Designing a nanobody against a rhodanese-like protein

The target was a rhodanese-like domain-containing protein from Bacillota, and the sequence used may be a single domain of it. Its binding site comprised a short strand together with neighbouring helices and loop residues.

Target sequence: MKELETIAFREIEKYKNDRNCIIIDLRSGEQFREGHVDGAWNIPYEYLEEARSMLPRQKLLLLYCERGGTAMLAGKELMEKGYRVKAAVGGFEH

Starting nanobody (VHH): QVQLVESGGGLVQAGGSLRLSCAASGRTRILLQIGWFRQAQGKEREFVATIFTSDSSTYYTNSVKGRFTISRDDATNTVYLQMNSLKPEDTAIYYCAASPKASPDYYDDPDFYDYWGQGTQVTVSS

In silico complex, binder last:
């Protein structure tokens, strides 16, 4: 409960049709438009705290970014606020 | 904490034009995906147009392409729907909708949008 769970980035798309999961792309809108995990929601990290109240607390949030650093930070912040989260190791680099 | 108010609806003859406005107030800087939907009497709500605030990219339902244009004015937090060459089939209540999240995979899905206006009536007479 106190430790942020992680998931390998390449495993995230397996959850695109899981109604209990939401995949969140923390990259910029521009990066998202250039390519993203199918089914992901784009919420750039700079807007995450202001948008947080709209995120469902009962679903698992799977976070990714370009290389994993931002996803780990966001994941810890959301977990501290009571959300169920996993942060991707790796990310959408290409 | 976000309110959307549509305006600009009314009665217009076929072939005419109207410009709808959607004024957003409250925490508007988090709105990433903003769209227009419409509902004709006795029908389900249907997608019309969407604009993404990050890059101003747009999507339209096929029946309005070339006639309708969605645009956004960042300075006033207002999204517009310019409707040209109106047809009686365009008669509906038009709703503005917005989301603090964005996904091109769900541009036309009303369940993706979190905030909704009250609607404005557009009536196109023959």

Residues are numbered sequentially along each chain, not by an antibody scheme. All structures were computed, and every effect on binding was assessed from the modelled interface rather than measured.

In the starting model, the binder's CDR3 loop lay along the target strand formed by W41, N42 and I43, and also reached F32 and M54 of the target. CDR1 met the target's P44, Y47 and E50, while CDR2 met its G29 and R33. Each mutant was made from the best design so far, called the incumbent, and compared with it.

1. F52S/S54D/D105T came out behind the starting design in the prediction. In the binder's CDR2, F52 had made no consistent contact and S54 had rested on target G29. In CDR3, D105 had hydrogen-bonded to the backbone of target G39, close to the like charge of target D38. The mutant could not be placed reliably on the target, so any relief of that repulsion went unseen, and no single replacement could be blamed.

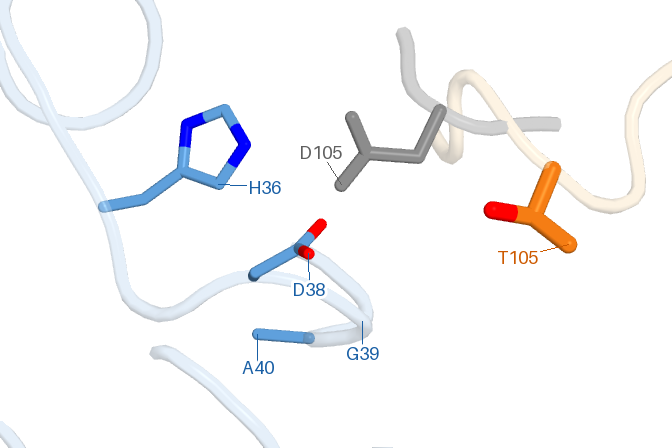
D105T is shown near target H36, D38, G39 and A40, with the old side chain in gray, the new one in orange and target residues in blue. Each close-up shows one of several predicted models, with close polar atoms joined by dashes; the description keeps to bonds found in a majority of the models.

2. S57N/A102K/D105P also fell behind, with no dependable model of the complex. Binder S57 in CDR2 had lacked a steady partner, but A102 in CDR3 had formed a backbone-to-backbone hydrogen bond with target N42. A long lysine might have crowded that pairing, or proline at 105 might have constrained the loop, but the effects were not separable.

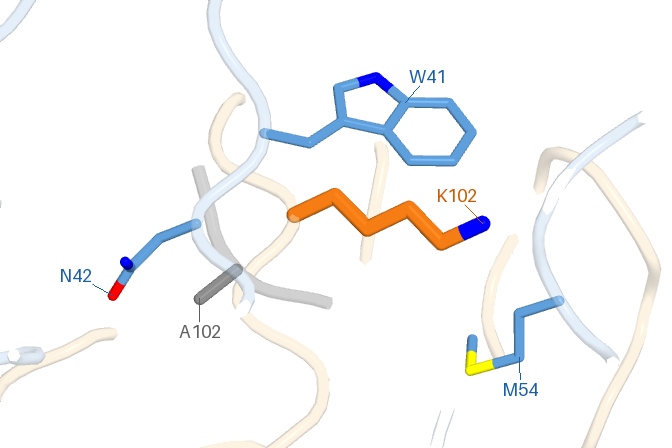
A102K is shown with target W41, N42 and M54.

3. D55W, alone in CDR2, came out behind. The binder's aspartate had lain against target R33 and formed a salt bridge with it. Tryptophan carries no charge, so losing the bridge was a plausible cost, although the mutant's position was too uncertain to show what the ring did.

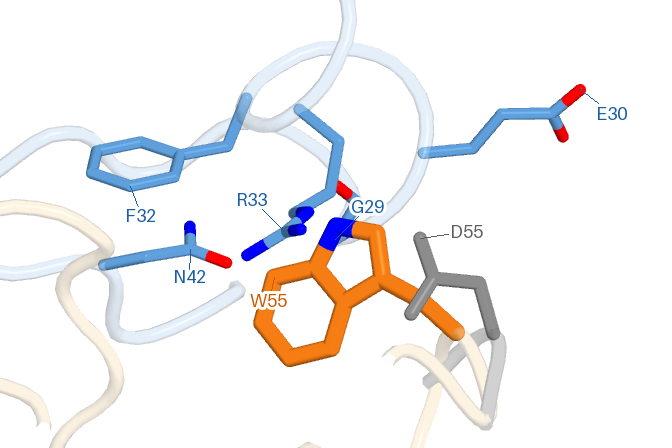
D55W, overlaid on the earlier design's pose, is shown with target G29, E30, F32, R33 and N42.

4. With S103V in CDR3, the prediction put the mutant behind. Serine had hydrogen-bonded to the backbone of target A40, and valine has no hydroxyl to offer. No trustworthy pose emerged, suggesting that this bond helped to seat the loop in the starting design.

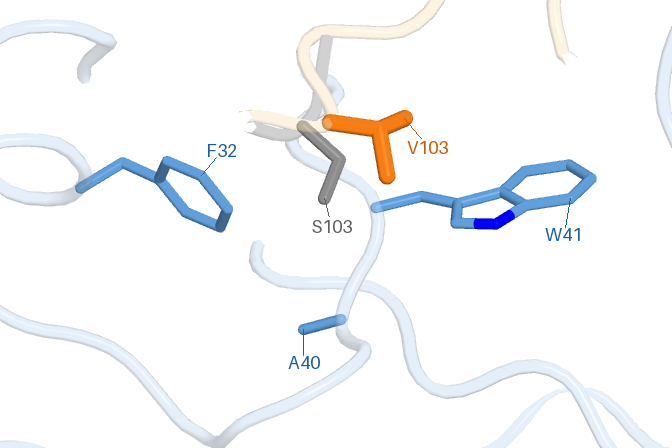
S103V, superimposed on the earlier pose, appears beside target F32, A40 and W41.

5. S54G trailed the incumbent. The CDR2 serine had sat against target G29, whereas the mutant had no well-defined placement. Glycine removes the side chain and frees the backbone, and either change could have loosened the fit.

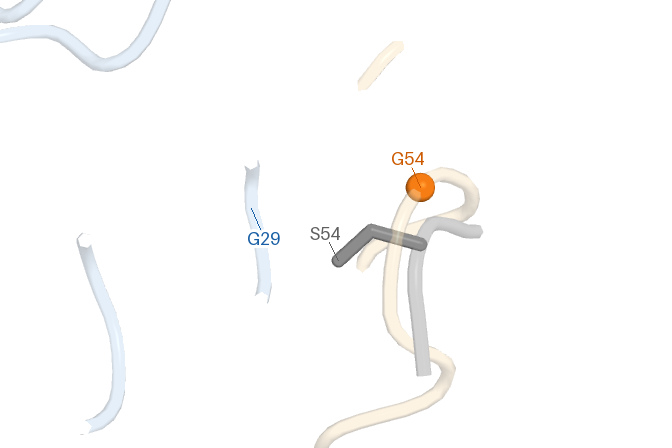
S54G is shown next to target G29.

6. F52H came out behind in the prediction and left the binding geometry uncertain. Since binder F52 had no steady contact with the target, the contacts did not explain this result. The phenyl ring may have supported the shape of CDR2 better than a smaller, more polar side chain could.

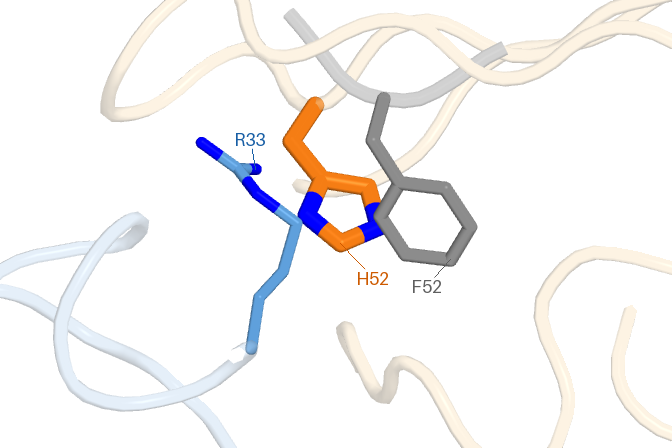
F52H is shown with target R33.

7. The CDR3 replacement P104K finished behind. Proline had nestled against the rings of target F32 and H36, and the lysine mutant could not be positioned with confidence. A flexible, charged side chain was probably a poor substitute for a compact, nonpolar one on this patch.

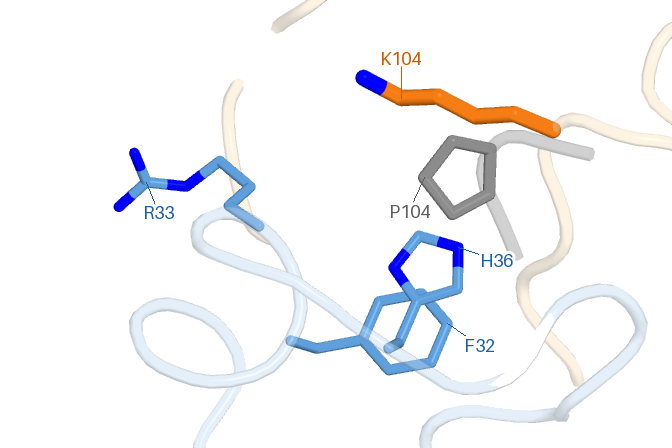
P104K is shown among target F32, R33 and H36.

8. D55E placed behind the incumbent, again without a reliable pose. Glutamate kept the negative charge that had paired with target R33 but added a methylene group. Charge alone was apparently insufficient, and the original salt bridge may have depended on the shorter reach of aspartate.

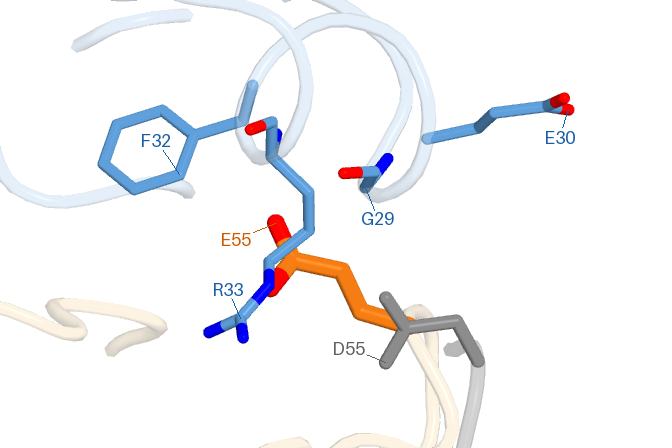
D55E, laid over the earlier pose, is drawn with target G29, E30, F32 and R33.

9. R29S in CDR1 came out behind, leaving the starting design as the incumbent. The binder's arginine had formed a salt bridge with target E50, which a short, neutral serine cannot do. The mutant's own contacts were unresolved, but the result suggested that this charge pair helped to anchor CDR1.

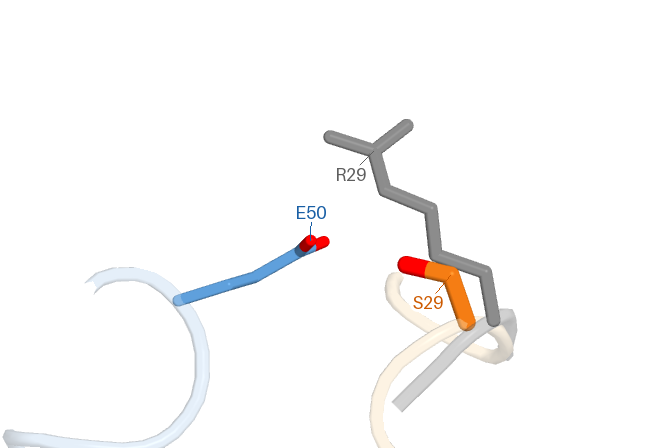
R29S, placed on the earlier pose, is shown with target E50.

10. D55W/A102N/D114N came out ahead in the prediction and became the incumbent. Binder W55 gave up the salt bridge but lay against target G29 and R33, where a glycine and an arginine can accommodate a flat ring. N102 kept the backbone pairing with target N42 and added packing and further hydrogen bonding to it. At CDR3 position 114, aspartate had packed against target M54, which asparagine only grazed. Elsewhere, binder R29 gained contact with target Y47 and binder K101 with M54, while binder S103 lost its bond to A40 and binder Y115 left M54. Since D55W alone had fallen behind, its effect either depended on its companions or was outweighed by them, and no replacement could take sole credit.

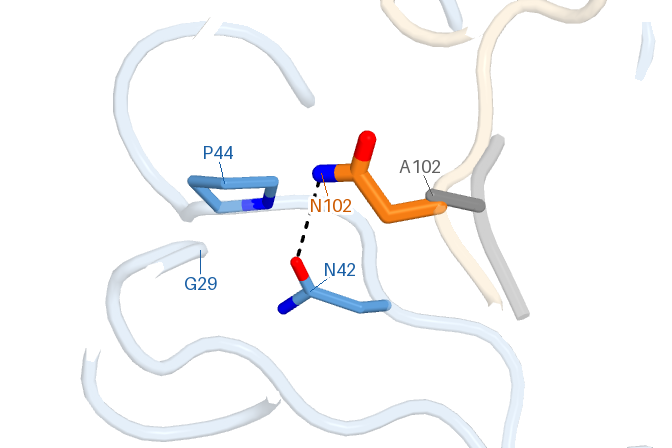
A102N is shown with target G29, N42 and P44.

11. Y106M came out about level with the new incumbent and was not kept. In that design, the CDR3 tyrosine only brushed target G39, and methionine found no lasting contact. The position seemed to contribute little to the interface.

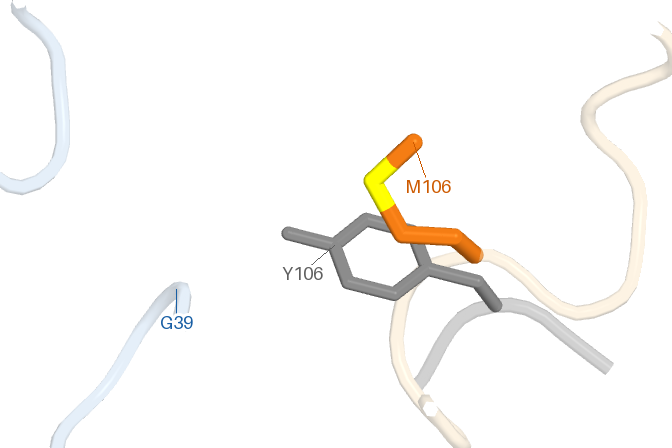
Y106M is shown beside target G39.

12. I30Y in CDR1 fell behind in the prediction. Isoleucine had packed against target E50 and A51, whereas tyrosine lay on Y47 and E50, and the neighbouring binder residue R29 lost its salt bridge to E50. The larger ring probably disturbed that charge pair, in keeping with the result for R29S.

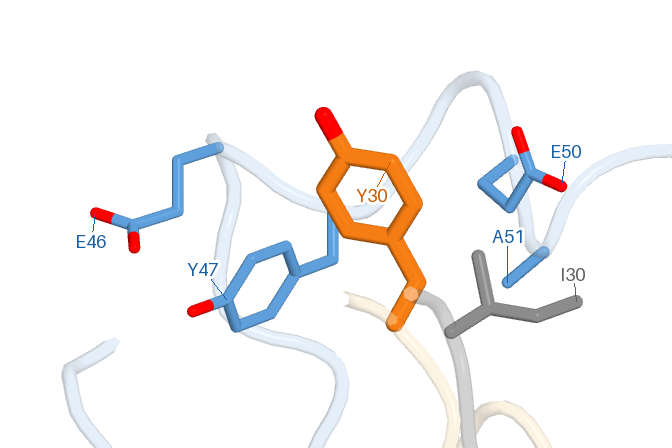
I30Y is shown with target E46, Y47, E50 and A51.

13. Y107R moved ahead and was carried forward. Neither tyrosine nor arginine at this CDR3 position touched the target consistently, so direct contacts offered no explanation. An effect on loop shape or overall charge was possible but unproven.

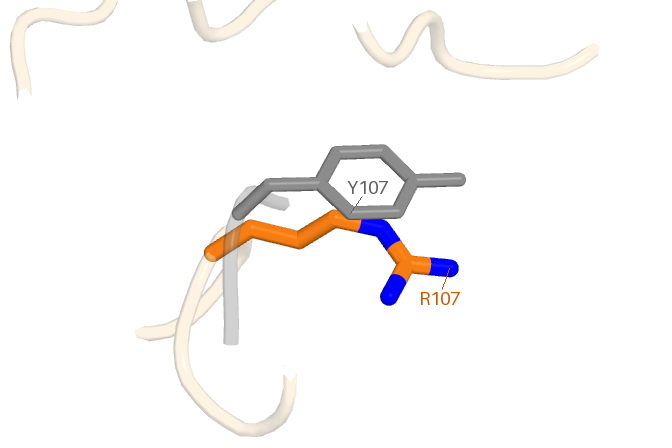
Y107R is shown with no target residue near enough to be drawn.

14. N114L came out far behind, and the model gave it no credible placement. The binder's asparagine had made only glancing contact with target M54, too little to account for so large a drop. Position 114, at the base of CDR3, may have needed a polar side chain to maintain the loop's conformation.

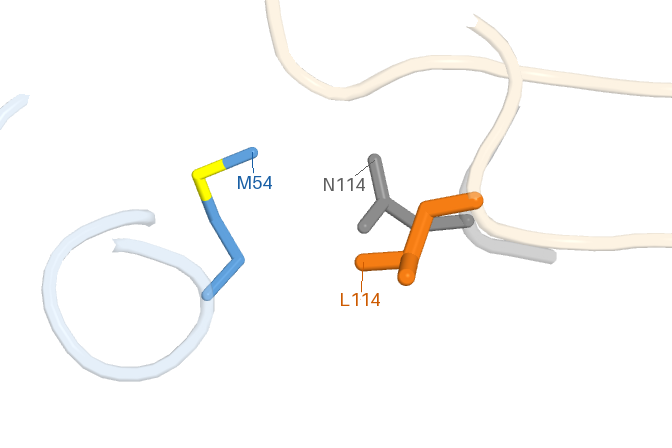
N114L is shown near target M54.

15. The prediction left N102L far behind the incumbent. Leucine preserved the backbone pairing with target N42 and reached target F32, but lost the packing and extra hydrogen bonding that asparagine had made with N42. Binder R27 and R29 also lost hydrogen bonds to the backbones of target E50 and E46, respectively, and binder K101 parted from M54. This single replacement suggested that an amide facing N42 helped to hold the wider interface in register.

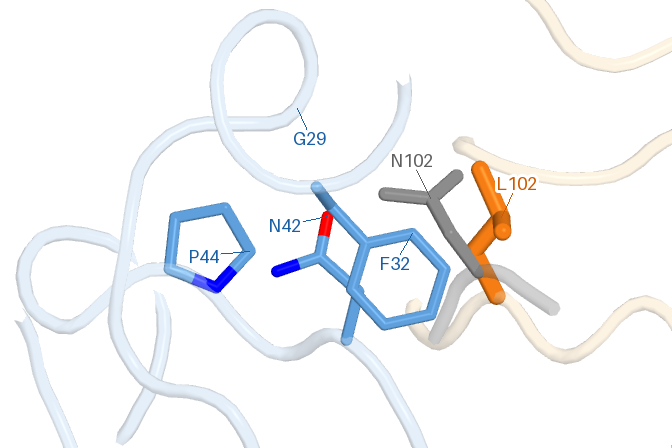
N102L is shown with target G29, F32, N42 and P44.

16. S103V, made on the current incumbent, came out far ahead in the prediction and was retained. Serine now only skimmed target F32 and A40, whereas valine packed against the aromatic ring of target W41. The same replacement had fallen behind in mutant 4, when serine still bonded to the A40 backbone. That bond disappeared with mutant 10, so valine could presumably now add nonpolar contact at little cost. The value of a replacement thus depended on the design around it.

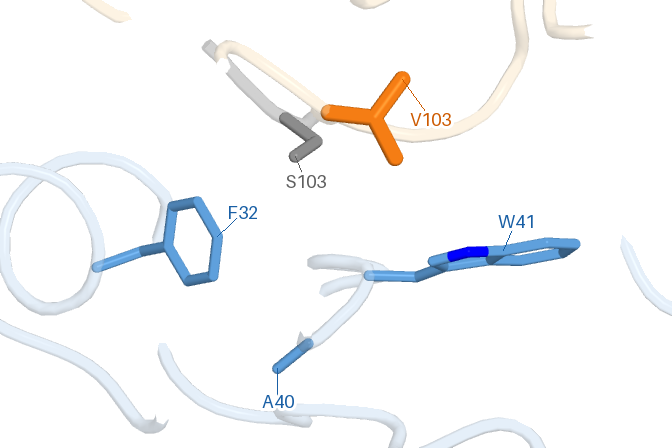
S103V is shown with target F32, A40 and W41.

17. R27I/P100I/N114Y landed far behind, with no reliable arrangement of the complex. Binder P100 in CDR3 had rested on target M54, while R27 in CDR1 and N114 had lightly touched target E50 and M54, respectively. Losing the rigid proline or adding bulk at 114 could have reshaped CDR3, but the loss of charge at 27 could also have mattered.

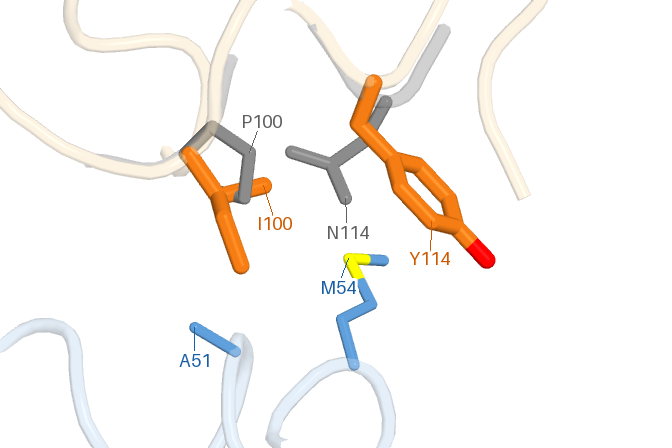
P100I and N114Y are shown with target A51 and M54.

18. K101R/P104V/N114I came out far behind in the prediction. Each new CDR3 side chain kept its predecessor's partners on the target: R101 lay on W41, I43 and M54, V104 met F32, and I114 just reached M54. Elsewhere, binder D105 gained a hydrogen bond to the backbone of target G39, but binder I30 lost contact with A51 and binder V103 with W41. Those indirect losses may have caused the drop, although they could not be traced to any one replacement.

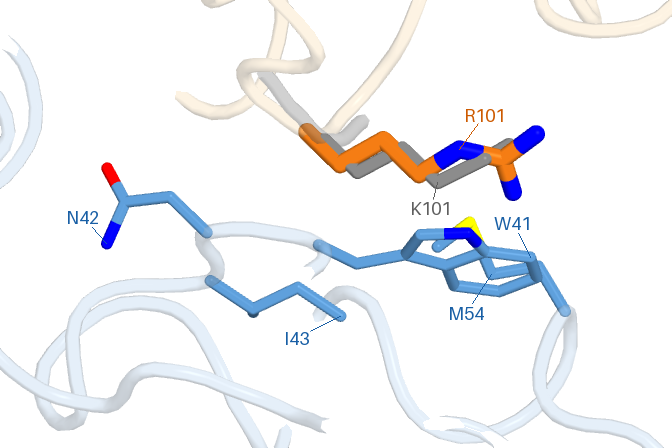
K101R is shown with target W41, N42, I43 and M54.

The best design overall was mutant 16, which carried D55W/A102N/S103V/Y107R/D114N. It came out far ahead of the starting nanobody, and its interface was predicted with confidence.

Final sequence: QVQLVESGGGLVQAGGSLRLSCAASGRTRILLQIGWFRQAQGKEREFVATIFTSWSSTYYTNSVKGRFTISRDDATNTVYLQMNSLKPEDTAIYYCAASPKNVPDYRDDPDFYNYWGQGTQVTVSS

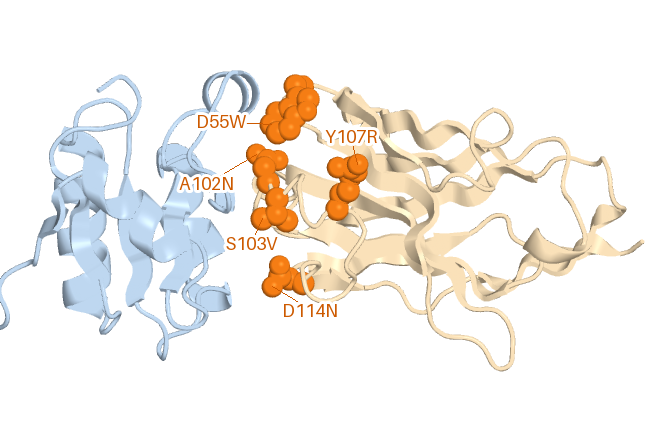
The whole final complex is shown with the target in pale blue, the binder in pale orange and the side chains that differ from the start as orange spheres.

The predictions favored a binder whose CDR3 followed the target strand, with an asparagine at binder position 102 adding hydrogen bonding to the backbone pairing with target N42. Around it, binder K101, V103 and F112 covered target W41, with the lysine also reaching I43 and M54. The small, nonpolar valine was favored only in the later design, where serine no longer bonded to the target backbone. Compact prolines at binder positions 100 and 104 met target M54 and F32, and arginine was preferred at 107 for reasons the contacts did not reveal.

On the flanks, the predictions favored a positive charge at binder position 29 opposite target E50, with isoleucine rather than a bulky ring beside it at 30. Target R33 accepted either aspartate or tryptophan at binder position 55, though tryptophan came out ahead only in company with A102N and D114N. The models argued against leucine at binder position 102, lysine at 104 and large hydrophobic residues at 114, and against disturbing F52 or S54 in CDR2.